Nanobody variants against an Amycolatopsis carboxypeptidase regulatory-like domain-containing protein

The target, possibly a single domain of this protein: MLFALEPTTPDAEILRMAGHREPAAAARGDEYTRSITFEGKNRTVVLTLTPSGEDTVRVDGWLAPPGALTVELRTGRGPLSTTSDERGRFAFDQVERGPVQLVVRDNGTTLTPSIVV

The starting nanobody (VHH): QVQLQQSGGGLVQAGGSLRLSCAASGRTDSIFFMGWFRQAPGKEREFVGGILWQPSIATYADSVRGRFTISRDDAKATVYLQMNSLKPEDTAVYYCATGSGRLPGFEASEYDIWGQGTQVTVSS

Modelled complex:
Amino acid sequence: MLFALEPTTPDAEILRMAGHREPAAAARGDEYTRSITFEGKNRTVVLTLTPSGEDTVRVDGWLAPPGALTVELRTGRGPLSTTSDERGRFAFDQVERGPVQLVVRDNGTTLTPSIVV
Amino acid sequence: QVQLQQSGGGLVQAGGSLRLSCAASGRTDSIFFMGWFRQAPGKEREFVGGILWQPSIATYADSVRGRFTISRDDAKATVYLQMNSLKPEDTAVYYCATGSGRLPGFEASEYDIWGQGTQVTVSS
Repeated sequence: MLFALEPTTPDAEILRMAGHREPAAAARGDEYTRSITFEGKNRTVVLTLTPSGEDTVRVDGWLAPPGALTVELRTGRGPLSTTSDERGRFAFDQVERGPVQLVVRDNGTTLTPSIVV
Repeated sequence: QVQLQQSGGGLVQAGGSLRLSCAASGRTDSIFFMGWFRQAPGKEREFVGGILWQPSIATYADSVRGRFTISRDDAKATVYLQMNSLKPEDTAVYYCATGSGRLPGFEASEYDIWGQGTQVTVSS
């Protein structure tokens, strides 16, 4: 979706899922950490989803290029916000299972597609 | 199981270049991120750089950015560390490493599989 196609306003970059990896133990029905990589022209994001309760997960992330950027996670219970560190790492604790979307705010906006956690 | 075999290294004058290799064998399909670390005498292992396996995206410590380049040869499961514009403070034993984590790691404690180490000495 193109909300701001003005010459002076940066457009949102929509990343594509470049990879989704589950550990071998997940193939046996055990609940384990999943890793999802999103890629675009100017940014790559890695999300790692780790079970933290029956109905929650921990979301760890990495941004490339790195930098201290505002990162939002849109969830069924509303948005969560944090800031990545200088190496590009960030985390969200106790995220409710369900659809989520990551938003990275730099001079513009970068979005992942929605994924289910 | 993954095993890492390093090669390259040696003695070089300041301003020179070296290329290190880290060949992975065994269950190489389990590799997510390969890190390079170095350890100077009397110091702890410090992160130099690393590469995400797929897509191939490299990241670097500030001290080496612009001078070192990390690349990967998919067919050989081998990672290279190209070191240019070498300085005496780059003198160290260099290690490649990987682990079970599913994010790039920047601390040696996040890695459990290590290469044997390769000495790099930069003179004058």

The site lies mainly on target strands, where hydrophobic V46 and W62 sit among polar T37, T44 and T48 and charged R21, D60 and R89. Target loops contribute T33 and R87. Residues are numbered sequentially along each chain, without an antibody numbering scheme.

All structures, and all verdicts on whether binding rises, falls or holds, are computed rather than measured. Each variant is built on and compared with the incumbent, the best design so far.

What does L103D, in the binder's CDR3, do to the starting design? It is predicted to destabilize the complex severely. The leucine rests against target V46, T48, D60, G61 and R89, whereas the aspartate variant cannot be placed reliably. Burying a negative charge beside target D60 is a likely cause.

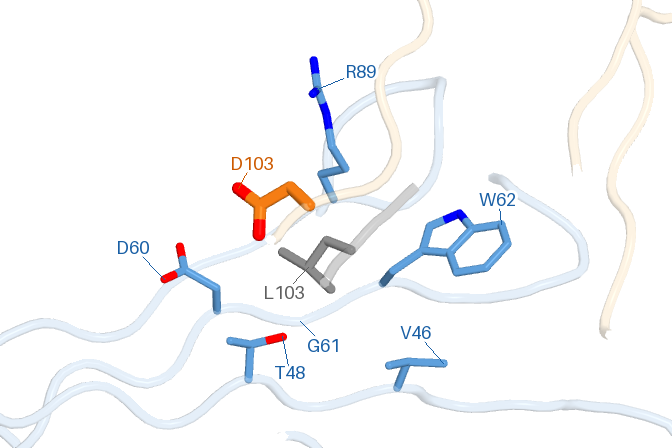
L103D beside target V46, D60 and R89, with the old side chain gray, the new one orange and target residues blue. These views use one predicted model apiece and draw its polar contacts as dashes; the text follows the consensus of the predictions, so the two can differ.

How does I57A, in CDR2, compare? It ranks worse and is dropped. The isoleucine only grazes target T44, W62 and A64. Alanine settles against T44 and W62, and binder P55 gains contact with target A18, so the contacts do not readily explain the decline.

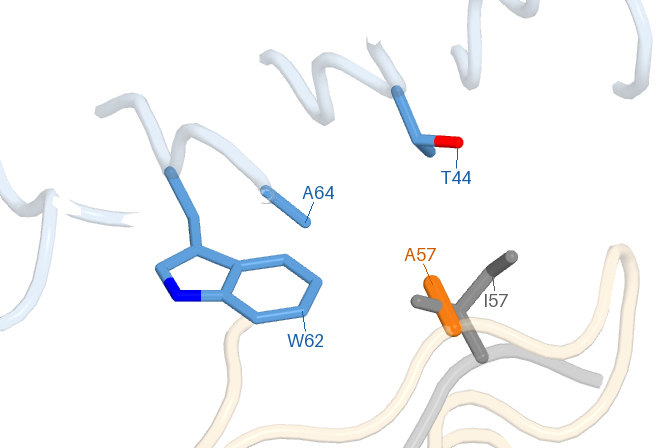
I57A with target T44, W62 and A64.

What follows from L103V+P104G in CDR3? Predicted binding is far weaker. In the incumbent, L103 fills the patch around target V46, while P104 leans on target W62 and hydrogen-bonds through its backbone to target R89. The variant has no dependable bound arrangement. Glycine may loosen the loop, but its effect cannot be separated from valine's.

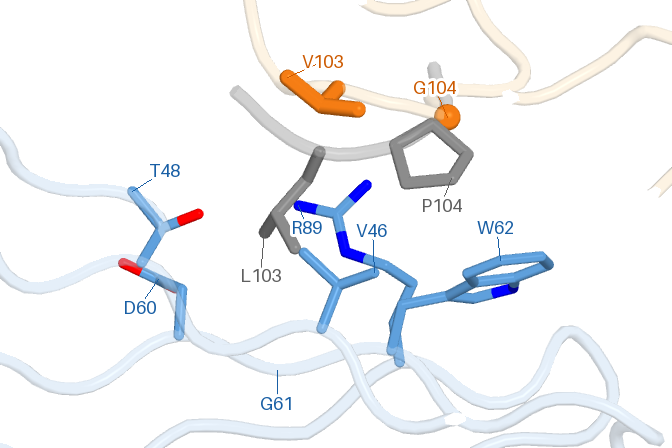
L103V+P104G laid onto the incumbent's pose, near target V46, W62 and R89.

And L103A on its own? Predicted binding is essentially unchanged, and the incumbent stays. Alanine keeps only a light touch on target R89, and a few contacts elsewhere lapse, including binder F106 with target W62. Binder R102, however, gains a salt bridge to target D60, which may compensate even though it also nears the like charge of target R58.

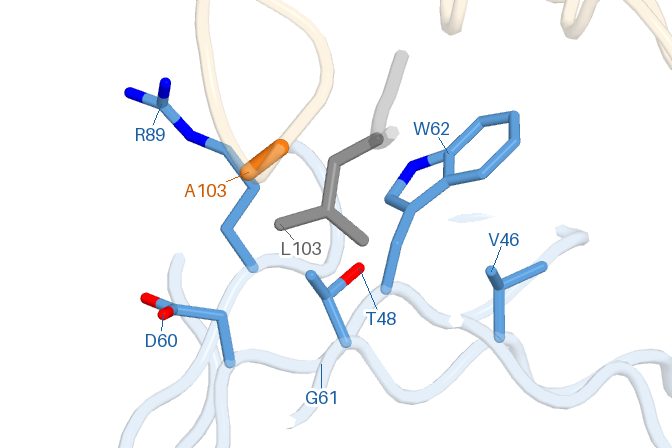
L103A with target V46, T48, D60 and R89.

How does the aromatic pair I57F+L103Y fare? It ranks far worse. No convincing binding geometry replaces the light contacts of binder I57 and the extensive ones of L103. Tyrosine may be too bulky for the leucine's space, though the phenylalanine could also be responsible.

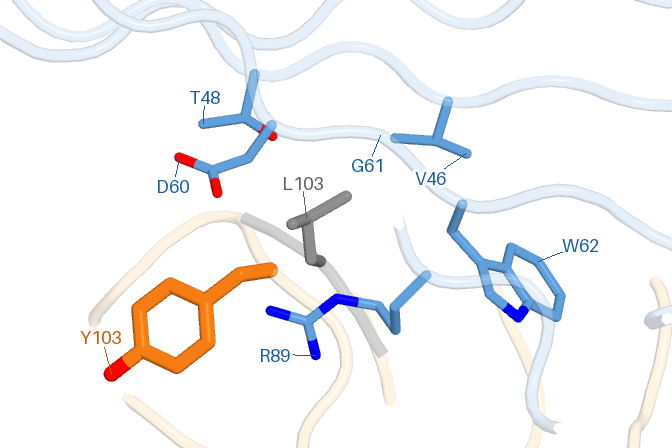
L103Y laid onto the incumbent's pose, among target V46, D60, W62 and R89.

What happens with D29S+F32Y in CDR1? The modelled interface improves, making this the incumbent. Binder D29 has no stable partner, but S29 forms a backbone hydrogen bond to target R21. The ring at binder position 32 stays against R21 and leaves target V46. Elsewhere, binder R102 trades a hydrogen bond with target T48 for one with T33, and binder E110 loses its salt bridge to target R89. Better engagement of R21 may explain the gain, but neither swap can be credited alone.

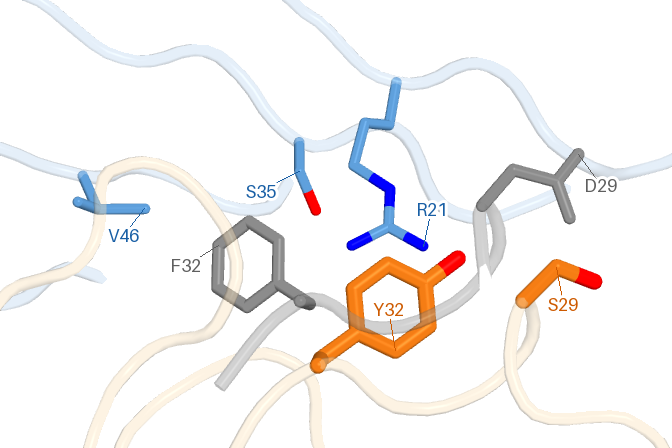
D29S+F32Y with target R21, S35 and V46.

What is the effect of R102L in CDR3? It is predicted to impair binding. Arginine hydrogen-bonds to the backbone of target T33. Leucine lies against target T33, R34, S35 and T48, but its side chain cannot donate that bond, suggesting that the polar link matters more here than broader packing.

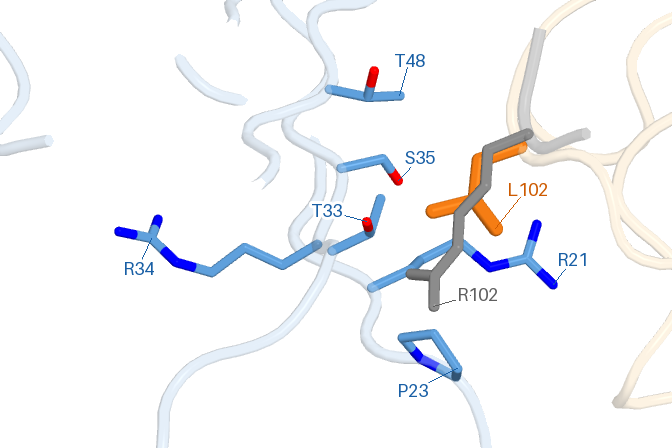
R102L with target T33, R34, S35 and T48.

Where does L103Q rank? It ranks worse than the incumbent. Glutamine hydrogen-bonds to the backbone of target G61 and F90 but gives up leucine's contacts with target V46, T48 and W62. The nanobody shifts, and its Y32 leaves target R21. Satisfying the amide may pull the binder out of a better arrangement.

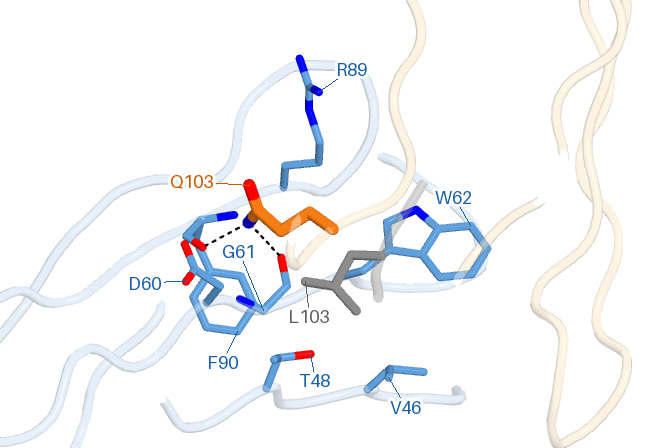
L103Q with target V46, G61, W62 and F90.

What about I31Y+F106Q, spanning CDR1 and CDR3? The modelled interface deteriorates sharply, leaving the nanobody's placement uncertain. In the incumbent, I31 just brushes target R21, while F106 lies against target R87 and R89. Aromatic rings pair well with arginine, so losing this one is a plausible cost, although added bulk at binder position 31 may contribute.

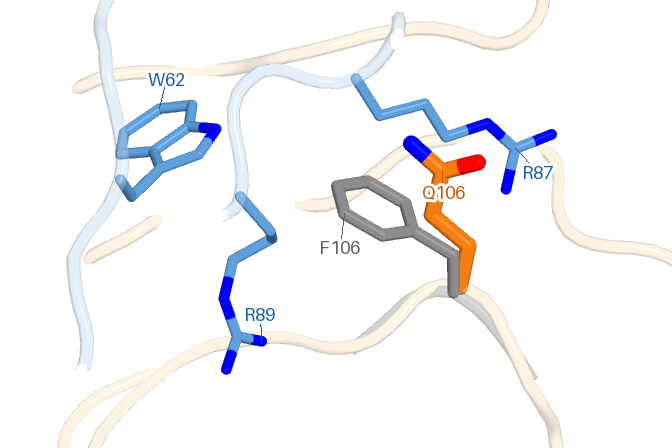
F106Q laid onto the incumbent's pose, with target W62, R87 and R89.

How does Q54E, in CDR2, affect the complex? It is predicted to stabilize it and is carried forward. Glutamine and glutamate both merely skim target T37, and the contact gained is between binder P55 and target V46. A negative charge may suit a site bearing several arginines, but no salt bridge appears to support that idea.

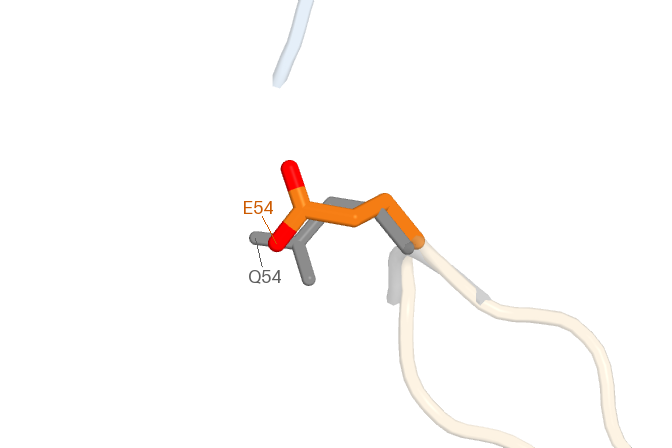
Q54E, with no target residue close enough to draw.

What comes of R102Q+G105A in CDR3? Predicted binding is stronger, and both swaps join the incumbent. Glutamine preserves arginine's hydrogen bond to the target T33 backbone without the charge, while alanine adds a faint contact with target R89 that glycine lacks. Binder I31 gains a backbone hydrogen bond to target R21, though binder D112 loses a salt bridge to target R28. Either swap could drive the gain.

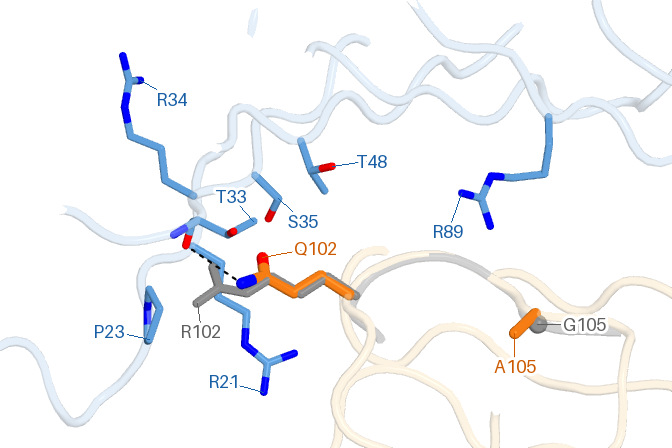
R102Q+G105A with target R21, T33, T48 and R89.

How does R27I+S109E, in CDR1 and CDR3, turn out? It ranks about level and is not kept. Neither position holds on to the target before or after, which fits the result. The backbone hydrogen bonds from binder S29 and I31 to target R21 disappear at no evident cost.

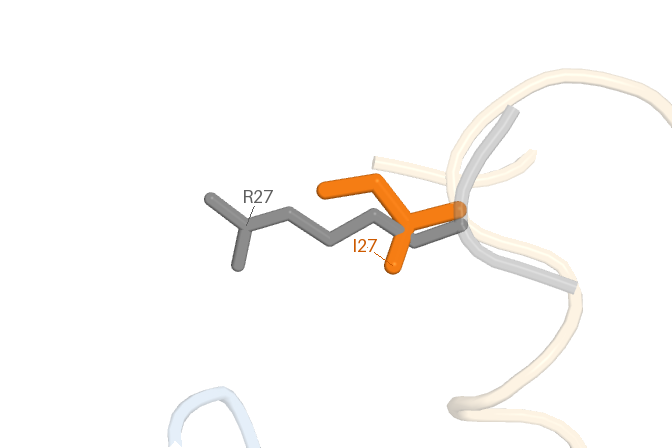
R27I, with no target residue near enough to show.

What does S56R do in CDR2? Predicted binding holds steady, so the incumbent stands. Neither serine nor the much longer arginine makes lasting contact with the target, which probably explains the tolerance.

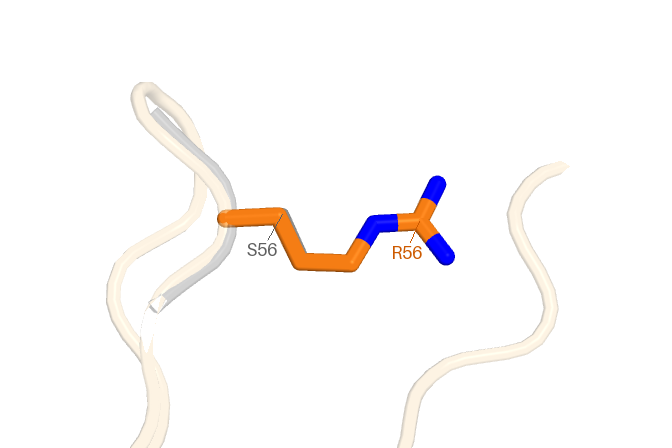
S56R, with no target residue within drawing range.

What if the CDR2 proline moves, through P55A+I57P? The variant ranks far worse. Binder P55 sits against target T37 and V46, whereas alanine only grazes target T37 and E39. Binder P57 retains isoleucine's contacts with target T44, W62 and A64. Lost packing or a reshaped loop could be responsible, since proline restricts the backbone wherever it sits.

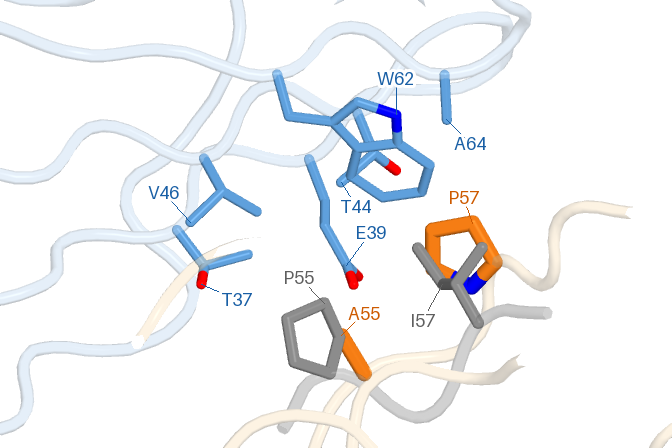
P55A+I57P with target T37, T44, V46 and W62.

What is the result of W53V, also in CDR2? It ranks about the same, and the incumbent remains. The tryptophan makes only glancing contact with target R21, and the smaller valine has no consistent partner, so there is probably little to lose. Binder S29 and I31 again give up their backbone hydrogen bonds to target R21 without an apparent penalty.

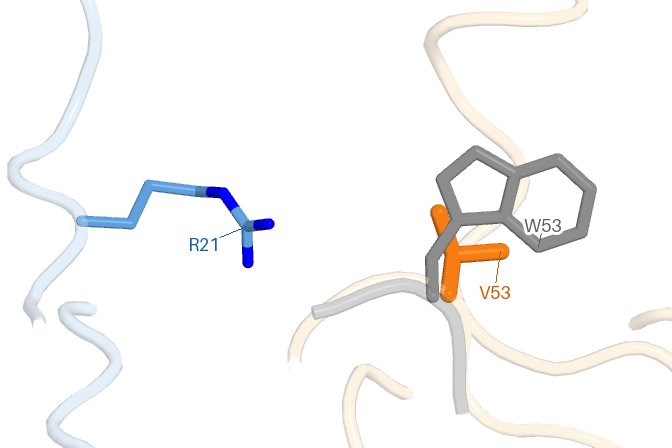
W53V with target R21.

How does P55E+L103I, across CDR2 and CDR3, compare? It is predicted to impair binding greatly. Glutamate hydrogen-bonds to target T37 but lacks proline's contact with V46, and isoleucine loses leucine's hold on target V46 and T48. Binder L52 and I57 also leave target W62. The combined loss of hydrophobic packing probably outweighs the new polar contacts.

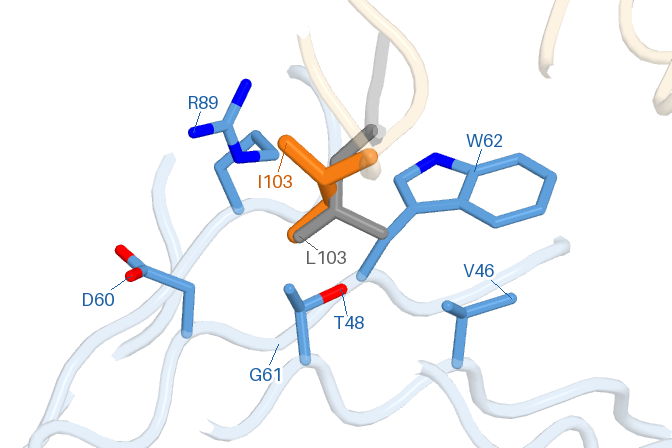
L103I with target V46, T48, W62 and R89.

The best design overall carries D29S+F32Y+Q54E+R102Q+G105A, and its predicted binding is far stronger than the starting nanobody's.

Its sequence: QVQLQQSGGGLVQAGGSLRLSCAASGRTSSIYFMGWFRQAPGKEREFVGGILWEPSIATYADSVRGRFTISRDDAKATVYLQMNSLKPEDTAVYYCATGSGQLPAFEASEYDIWGQGTQVTVSS

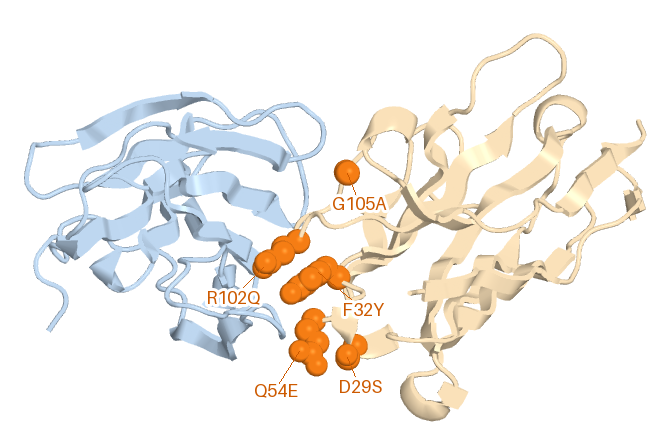
The whole final complex, with the target pale blue, the binder pale orange and the side chains that differ from the start as orange spheres.

The predictions favor a binder that covers target V46 and W62 with largely nonpolar side chains: L52, P55, I57 and T59 from CDR2, and L103 and P104 from CDR3. Nothing tried at binder position 103 beats leucine, although alanine is tolerated. Around this core, the favored design sets aromatic rings against arginines, with binder Y32 on target R21 and binder F106 on target R87 and R89. Binder position 102 appears to need a side chain that can donate a hydrogen bond to the target T33 backbone, such as glutamine or arginine. Glutamate is preferred to glutamine at binder position 54, for reasons the contacts leave unclear. Binder positions 27, 53, 56 and 109 accept the swaps tried, and the CDR1 backbone hydrogen bonds to target R21 seem dispensable.

The predictions argue against aspartate or glutamine at binder position 103, leucine at 102 and alanine at 57. They also discourage replacing binder P55, P104 or F106, or adding aromatic bulk at 31, 57 or 103, though these warnings rest on paired swaps whose separate effects are unknown.